# Side-chain replacements in a nanobody directed at a bacterial TIR domain

The target was a TIR domain-containing protein from Pseudomonadota: MARDIFVSYSQPDRDSAFALVQQLEARGLSAWIAPRDVSPAADWAAEIIDAIAGAKLMLLVFSGNSNDSDQVRREVERAVHKRLRILPFRIEDVLPSKSLEYFLSAQHWMDAFPPPLQPHIDRLCEHLEAVLGEHAAQPPPTEHRASLAAAPMHPPGAVDAVRLRRLETELARCIGPVAGHLVRGAARGGGDLHAIALRLAPEIDGEPERRNFLEACRQIDQGP

The starting binder was a nanobody (VHH): EVQLVESGGGLVQPGGSLRLSCAASGRTDNVLWMGWYRQAPGKGRELVAGIIVINDKAGYADSVKGRFTISRDNAKNTLYLQMNSLRPEDTAVYYCAFKGEDDDKRDDLYLKYWGQGTLVTVSS

Folding the sequences together gives this model.
């Protein structure tokens, strides 16, 4: 029986991965996770390959542990070969290793930090409900997130903290509390408020919401 | 590491029953799967039954479905195989095996531990 979501995780993250699956399933989302869903009298490697091939999306529980896991890397590689959409859910504030970055740089990421964890899980579940409930077709990744953690080089032209907080509020209306993390990353890239907003706009899934966000940001820039 | 000791083998008549046990000691907290294999004289080792630790989901080879039942007692770290309606072709050395998740380096995805085996002979 095919499951919609293949959950990839490294063994040290097992408790986090299983807790996440319980919440997905409580919302009616269909998830496959080893070892629970492996057939007990079957070839486990073949079962994992088949589960990936039958899934609509891979949910990657991402941490320093998964960065170092050969099993996770092999699963990610197979998902990429099958053109399966991968959604990394970061449970630690670490960047992907070079080996994973090659495969994950075009994907949308979601974060599970800072505590508390539950609001991040709620947003993840809402996102998965929307993605899996909307379409038979895989949405193409259209934005790169690899430079989100790029070091700020110069003081910007002084976008003040008030304007940045207003920008964060507008972004949070579209994508929830992860907006704060993203605004801080985008601000480190420098530029005026408009430049920051343009770097953030791809985080918004819907075109009408994206347009509304950019218009709200123009009004912030005009106002006192 | 895990150490496995099988018991319960012996001589039995066709149609009889035996119950095999596999006692585990050592680190069992990351064991994911437990199972039984058998090896008849001059043949390769074959999977007989397996059980997933987290949910006790059991699976069987076709040759033993309906006759054999795998189970475990988590408090005792013990795996069981109840063998009913035994046939001469069930004659084999039976091995228990555990799979743990500790090994992320090879094409086989999980580390496997074996017991030394227990002989089952089905003969009149």
């Amino acid at each position: 029986m095919a499951r919609d979501i293949f959950v990839s995780y490294s063994q040290p993250d097992r408790d986090s991965a299983f807790a996440l699956v319980q919440q997905l399933e409580a919302r009616g989302l269909s998830a496959w996770i080893a070892p629970r869903d492996v057939s007990p009298a079957a070839d486990w490697a073949a079962e994992i390959i088949d589960a990936i091939a039958g899934a609509k999306l891979m949910l990657l529980v991402f941490s320093g542990n998964s960065n170092d896991s050969d099993q996770v890397r092999r699963e990610v590689e197979r998902a990429v070969h099958k053109r399966l959409r991968i959604l990394p859910f970061r449970i630690e504030d670490v960047l992907p290793s070079k080996s994973l970055e090659y495969f994950l740089s075009a994907q949308h990421w979601m974060d599970a930090f800072p505590p508390p964890l539950q609001p991040h899980i709620d947003r993840l579940c809402e996102h998965l409900e929307a993605v899996l409930g909307e379409h038979a077709a895989q949405p193409p990744p259209t934005e790169h997130r690899a430079s989100l953690a790029a070091a700020p080089m110069h003081p910007p032209g002084a976008v003040d903290a008030v304007r940045l907080r207003r920008l964060e509020t507008e972004l949070a209306r579209c994508i929830g509390p992860v907006a704060g993390h993203l605004v801080r990353g985008a601000a480190r890239g420098g530029g005026d408020l408009h430049a920051i907003a343009l770097r953030l706009a791809p985080e918004i899934d819907g075109e009408p919401e994206r347009r509304n966000f950019l218009e709200a940001c123009r009004q912030i820039d005009q106002g006192p | 590491e895990v150490q496995l000791v099988e018991s319960g083998g012996g001589l039995v008549q066709p149609g009889g029953s035996l119950r095999l046990s596999c006692a585990a000691s050592g680190r069992t907290d990351n064991v994911l799967w437990m199972g039984w294999y058998r090896q008849a004289p001059g043949k390769g080792r074959e999977l007989v039954a397996g059980i997933i630790v987290i949910n006790d989901k059991a699976g069987y080879a076709d040759s033993v479905k309906g006759r054999f039942t795998i189970s475990r007692d988590n408090a005792k770290n013990t795996l069981y195989l109840q063998m009913n309606s035994l046939r001469p072709e069930d004659t084999a050395v039976y091995y228990c095996a555990f799979k743990g998740e500790d090994d992320d380096k090879r094409d086989d995805l999980y580390l496997k531990y074996w017991g030394q085996g227990t002989l089952v002979t089905v003969s009149s």

Residues are numbered sequentially along each chain, not by an antibody scheme. All structures and outcomes described here were computed, and none was measured experimentally.

The target site comprised the loop segments Tyr9–Pro12 and Ala34–Ala42, the loop residue Ser69, and helical residues including Phe18, Trp44, Ile48, Asp70, Gln71 and Arg74. Initially, the binder's Trp33, Ile52 and Lys57 gathered around target Pro40, while its Trp33, Ile52, Lys99 and Tyr110 lay against target Trp44. Each mutant was built from, and compared with, the best design up to that point, termed the working design.

## 1. Ile51 to Tyr and Gly59 to Phe

The binder bearing Ile51 to Tyr and Gly59 to Phe was predicted to underperform the working design by a wide margin. Both CDR2 residues had only grazed target Pro40, with Gly59 also near target Ala41. No reliable binding arrangement emerged, possibly because the aromatic rings lacked room.

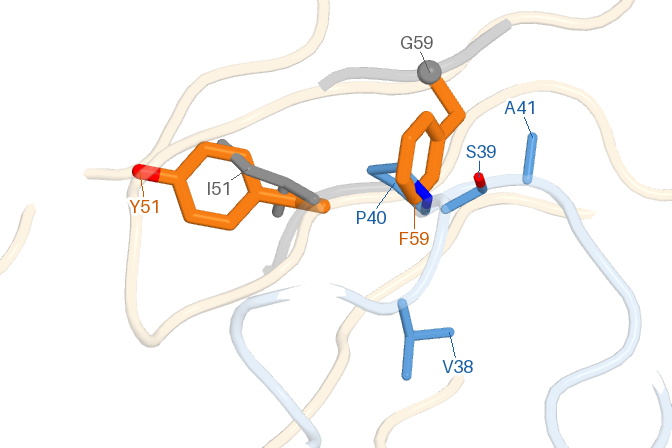
Ile51 to Tyr and Gly59 to Phe overlaid on the earlier pose near target Pro40 and Ala41, with old side chains gray, new ones orange and target residues blue. Each close-up shows one of several predicted models, with close polar atoms joined by dashes; some don't hold up in repeat predictions, and the text doesn't count them.

## 2. Lys57 to Arg, Lys99 to Ile and Asp104 to Ser

The predicted effect of Lys57 to Arg, Lys99 to Ile and Asp104 to Ser was reduced binding. Lys57 in CDR2 had rested on target Pro40, and Lys99 in CDR3 on target Trp44. Although serine removed a negative CDR3 charge near target Asp70, the complex could not be placed confidently, leaving the loss unexplained.

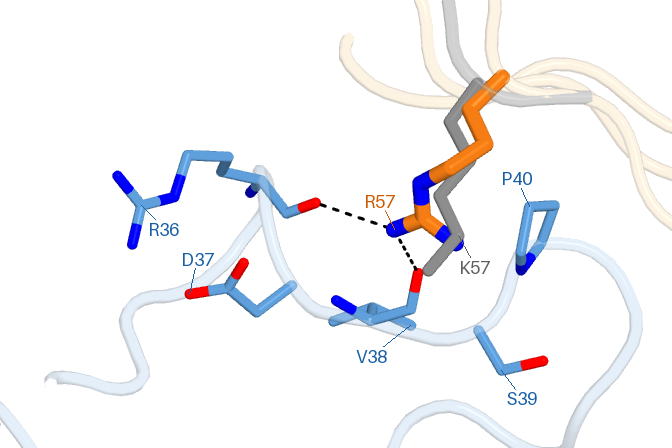
Lys57 to Arg beside target Arg36 to Pro40.

## 3. Gly50 to Pro and Ile51 to Val

Much weaker binding was computed for Gly50 to Pro with Ile51 to Val. Both CDR2 positions had marginal contact with target Pro40, and the mutant's placement was uncertain. Proline restricts the backbone and may have distorted this segment, although its effect was not isolated.

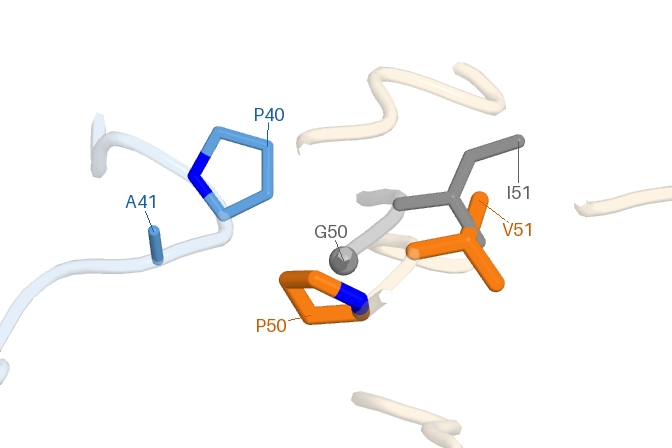
Gly50 to Pro and Ile51 to Val near target Pro40 and Ala41.

## 4. Lys57 to Arg and Glu101 to Trp

Lys57 to Arg with Glu101 to Trp held a predicted binding advantage over the working design. Arg57 kept the contact with target Pro40 and added hydrogen bonds to the backbone of target Arg36 and Val38, a role suited to its branched guanidinium donor. Trp101 in CDR3 lay against target Gln11, as glutamate had. Elsewhere, binder Leu32 reached target Gln11, and binder Asp107 formed a salt bridge with target Arg74. Both replacements were carried forward.

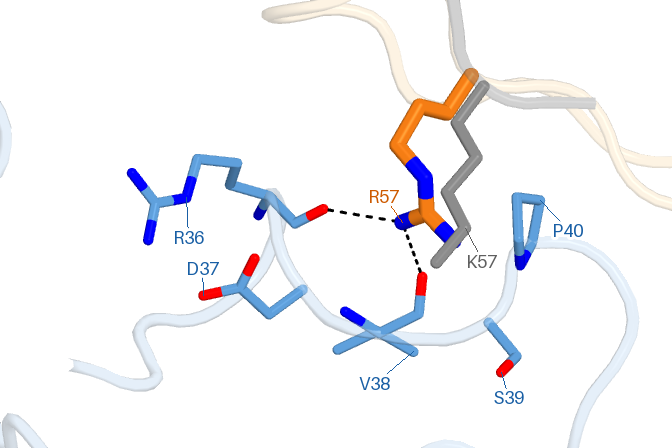
Lys57 to Arg alongside target Arg36, Val38 and Pro40.

## 5. Leu32 to Ile, Gly50 to Arg and Asp103 to Asn

For Leu32 to Ile, Gly50 to Arg and Asp103 to Asn, predicted binding fell. Ile32 in CDR1 stayed on target Trp44 but exchanged target Gln11 for Pro35, while position 103 in CDR3 remained unengaged. Arg50 hydrogen-bonded to the backbone of target Pro40, yet the binder shifted, losing its Trp33 bond to that backbone and its Asp107 salt bridge. The new bond apparently did not repay these losses.

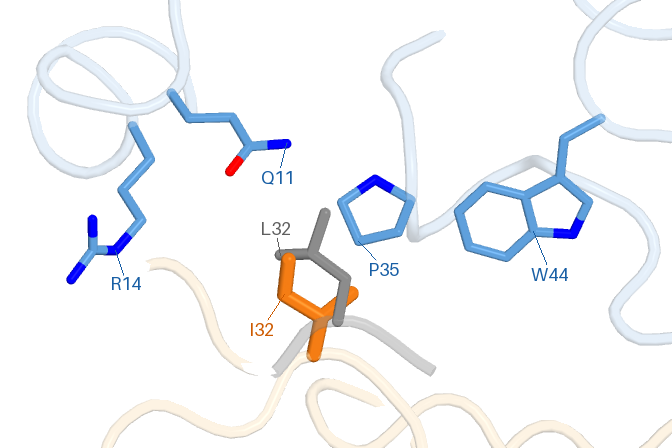
Leu32 to Ile among target Gln11, Pro35 and Trp44.

## 6. Ile54 to Leu and Asp108 to Gly

With Ile54 to Leu and Asp108 to Gly, the binder was expected to bind about as strongly as the working design, which was retained. Leu54 in CDR2 preserved the contacts with target Phe18 and Arg36. Position 108 in CDR3 left target Gln11, and binder Asn55 lost its hydrogen bond to the target Arg36 backbone. New contacts from binder Tyr110 to target Gln11 and Trp44 may have compensated.

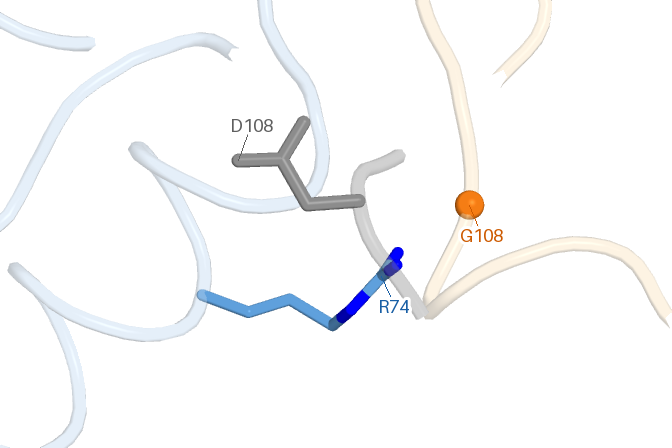
Asp108 to Gly near target Arg74, with the old binder overlaid on the new pose.

## 7. Asn55 to Asp and Lys105 to Asn

The mutant carrying Asn55 to Asp and Lys105 to Asn underperformed the working design in the prediction. Asn55 in CDR2 had hydrogen-bonded to the backbone of target Arg36, whereas aspartate, which lacks the amide donor, made no lasting contact. Position 105 in CDR3 lost its faint contact with target Asp70, and binder Leu32 left target Gln11.

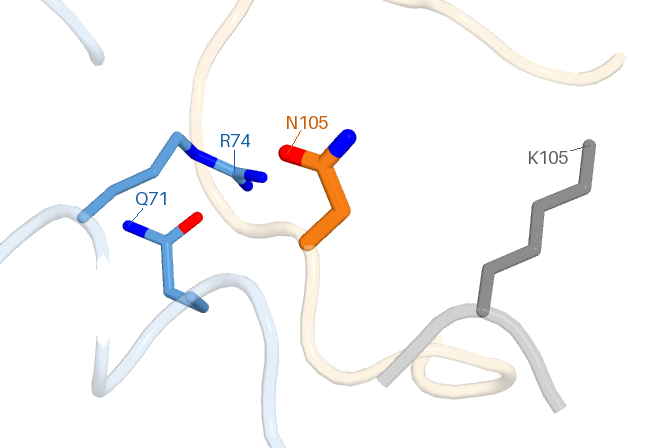
Lys105 to Asn near target Gln71 and Arg74, with the old binder overlaid on the new pose.

## 8. Asn55 to Arg, Ala58 to Met and Asp108 to Phe

The computed effect of Asn55 to Arg, Ala58 to Met and Asp108 to Phe was a large reduction in binding. The original residues had respectively bonded to the target Arg36 backbone, skimmed target Pro40 and leaned on target Gln11. Every replacement added bulk, so crowding could explain the absence of a dependable pose.

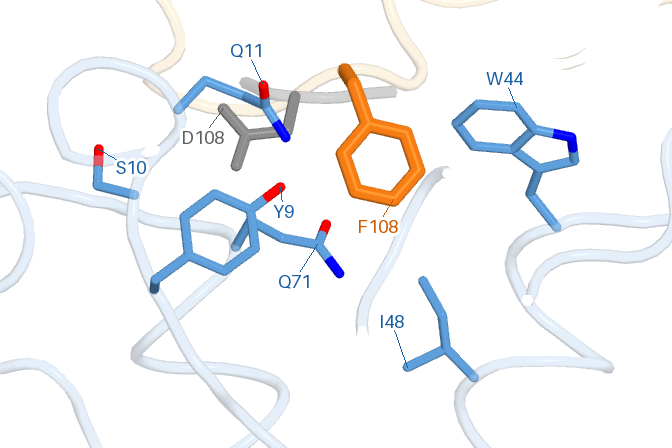
Asp108 to Phe overlaid on the earlier pose near target Gln11, Trp44 and Gln71.

## 9. Ala58 to Thr, Lys99 to Ile and Asp107 to Ser

Tighter binding was computed for Ala58 to Thr, Lys99 to Ile and Asp107 to Ser. Lys99 had by then only brushed target Trp44, whereas Ile99 settled against it, plausibly because a nonpolar side chain suited the indole ring. Binder Tyr110 gained contacts with target Trp44 and Ile48. Thr58 in CDR2 remained peripheral, and Ser107 in CDR3 gave up the salt bridge to target Arg74, which thus appeared dispensable. All three replacements entered the working design.

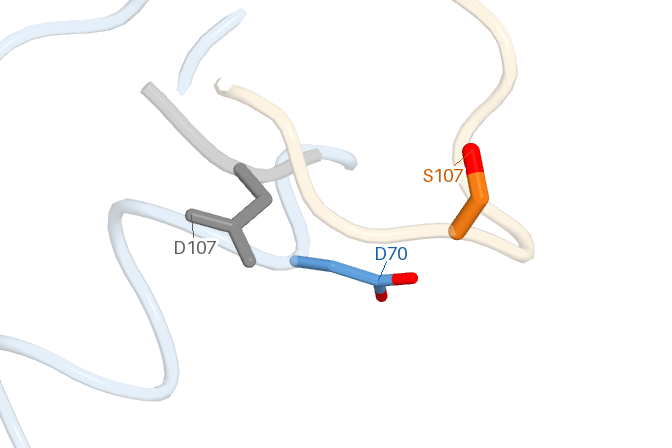
Asp107 to Ser near target Asp70, with the old binder overlaid on the new pose.

## 10. Leu32 to Tyr, Gly50 to Leu and Tyr110 to Arg

Against Leu32 to Tyr, Gly50 to Leu and Tyr110 to Arg, the working design held a large predicted advantage. Leu32 had contacted target Gln11, Pro35 and Trp44, and Tyr110 in CDR3 had covered target Trp44, Ile48 and Gln71. No convincing pose remained. Charge on this largely nonpolar patch, or added bulk at binder positions 32 and 50, may have been responsible.

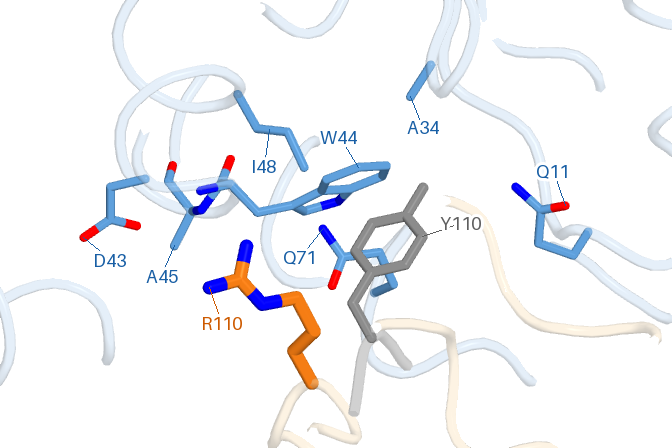
Tyr110 to Arg overlaid on the earlier pose near target Trp44, Ile48 and Gln71.

## 11. Ile99 to Phe and Lys105 to Phe

For Ile99 to Phe with Lys105 to Phe, predicted binding dropped sharply. Ile99 had sat against target Trp44, while Lys105 had lightly touched target Asn65 and Asp68. The binder's position became indeterminate, perhaps because one ring was too bulky or the other ill-suited to polar surroundings.

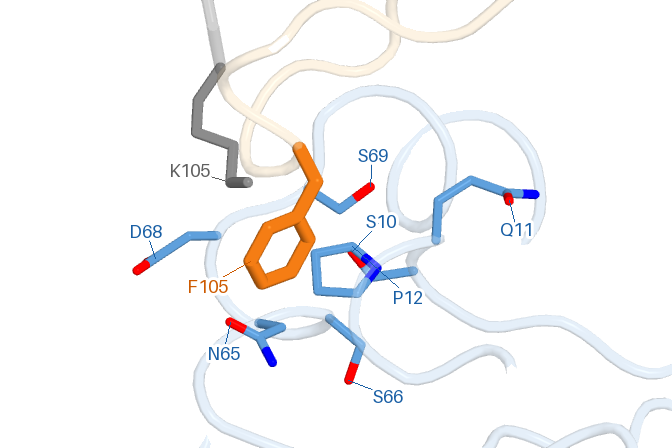
Lys105 to Phe overlaid on the earlier pose near target Asn65 and Asp68.

## 12. Ile51 to Leu and Trp101 to Val

With Ile51 to Leu and Trp101 to Val, the binder was modelled as binding about as strongly as the working design, and neither replacement was kept. Leu51 remained at the edge of target Pro40. Val101 retained target Gln11 but lost Pro12, a loss possibly offset by new hydrogen bonds from binder Ser107 and Asp108 to the backbone of target Gln71 and Gln11, respectively.

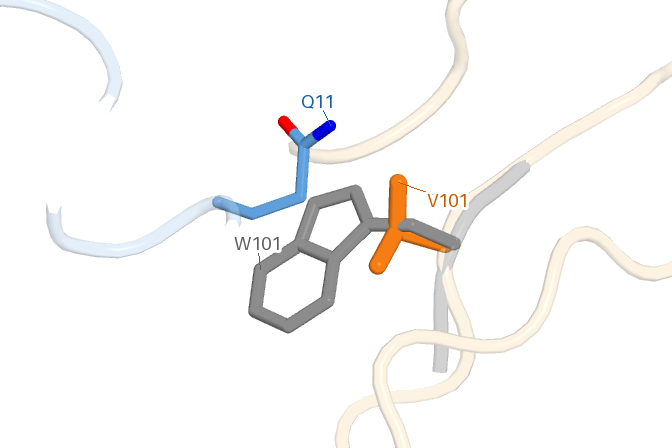
Trp101 to Val beside target Gln11, with the old binder overlaid on the new pose.

## 13. Trp101 to Leu and Tyr110 to Phe

The binder bearing Trp101 to Leu and Tyr110 to Phe was predicted to fall far short of the working design. Trp101 had contacted target Gln11 and Pro12, and Tyr110 target Trp44, Ile48 and Gln71; the mutant had no trustworthy pose. Since valine had been tolerated at 101, the missing tyrosine hydroxyl was a suspect, though no hydrogen bond had been identified for it.

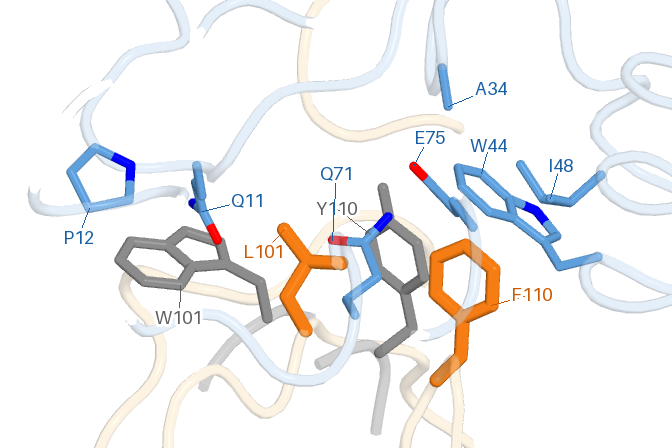
Trp101 to Leu and Tyr110 to Phe near target Gln11, Pro12, Trp44 and Ile48.

## 14. Ile54 to Leu and Lys105 to Gly

The modelled effect of Ile54 to Leu with Lys105 to Gly was weaker binding. Leu54 maintained the contacts with target Phe18, Pro35 and Arg36, but Gly105 lost touch with target Asn65 and Asp68, and the binder moved. As Leu54 had appeared in a neutral mutant, glycine was the likelier cause, perhaps through lost charge or greater loop flexibility.

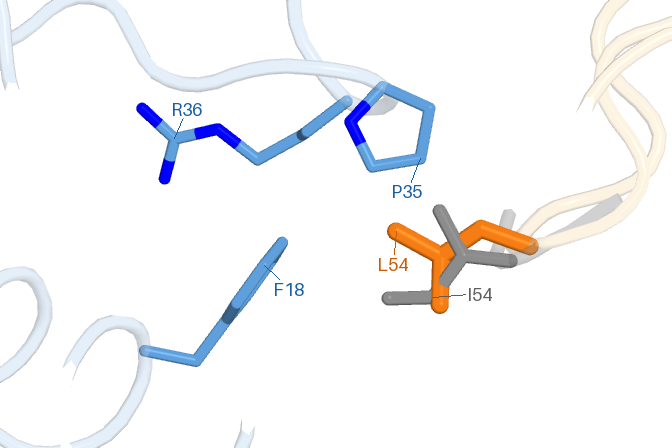
Ile54 to Leu against target Phe18, Pro35 and Arg36.

## 15. Trp33 to Arg, Asp102 to Ser and Leu109 to Ser

Stronger binding was computed for Trp33 to Arg, Asp102 to Ser and Leu109 to Ser. Arg33 in CDR1 preserved tryptophan's contact with target Trp44 and its hydrogen bond to the target Pro40 backbone, while also lying against that proline and bonding to the backbone of target Ala42. In CDR3, Ser102 came within reach of target Gln11, Ser109 loosened the contact with target Gln71, and Asp108 gained a backbone-to-backbone hydrogen bond with that glutamine. Arginine's additional donors plausibly contributed, and all three replacements were adopted.

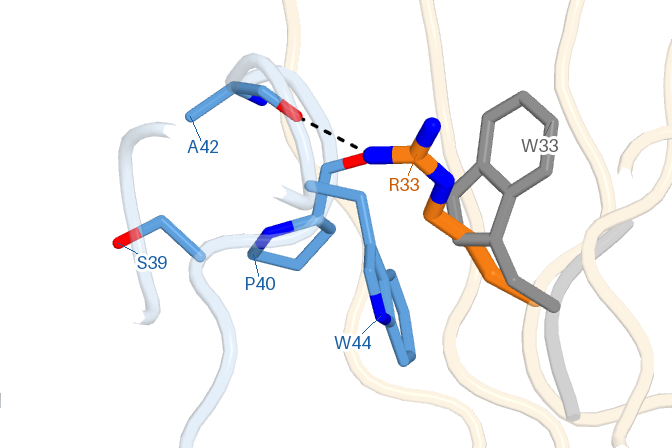
Trp33 to Arg beside target Pro40, Ala42 and Trp44.

## 16. Gly50 to Leu, Ile99 to Met and Asp108 to Tyr

Compared with Gly50 to Leu, Ile99 to Met and Asp108 to Tyr, the working design was strongly favored in predicted binding. Gly50 had skirted target Pro40 and Ala41, Ile99 had met target Trp44, and Asp108 had hydrogen-bonded to target Ser69 and Gln71. No credible complex formed in the model, perhaps owing to crowding or the loss of aspartate's polar contact.

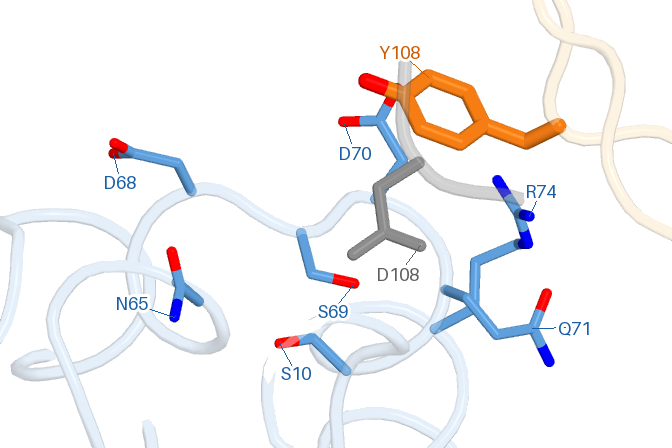
Asp108 to Tyr overlaid on the earlier pose near target Ser69 and Gln71.

## The final design and the target's preferences

Mutant 15 was the best design overall, with a confidently modelled interface and far better predicted binding than the start. Its sequence was: EVQLVESGGGLVQPGGSLRLSCAASGRTDNVLRMGWYRQAPGKGRELVAGIIVINDRTGYADSVKGRFTISRDNAKNTLYLQMNSLRPEDTAVYYCAFIGWSDDKRSDSYLKYWGQGTLVTVSS

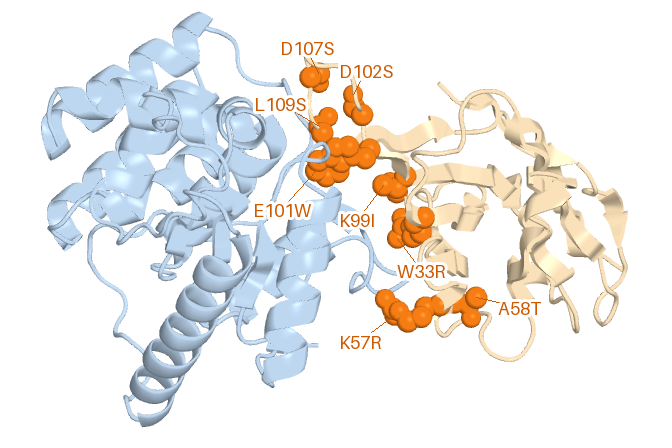
The final complex, with the target pale blue, the binder pale orange and side chains differing from the start as orange spheres.

Because replacements were always combined, individual preferences remained inferences. The predictions favored hydrogen-bond donors along the backbone of the target's Arg36–Ala42 loop, supplied by binder Arg33, Asn55 and Arg57. They also favored nonpolar contact with target Trp44, from binder Leu32, Ile99 and Tyr110, and aliphatic residues at binder positions 52 and 54 against target Pro35, Pro40 and Phe18. Binder Asp108 provided polar contacts with target Ser69 and Gln71, while position 101 accepted tryptophan or valine beside target Gln11.

The predictions disfavored every mutant that replaced binder Gly50, Asn55, Lys105 or Tyr110, or introduced an aromatic ring at binder position 32, 51, 59, 99 or 108. Overall, they favored a binder that bonded to the target's loop backbone and covered target Trp44 without adding bulk at these positions.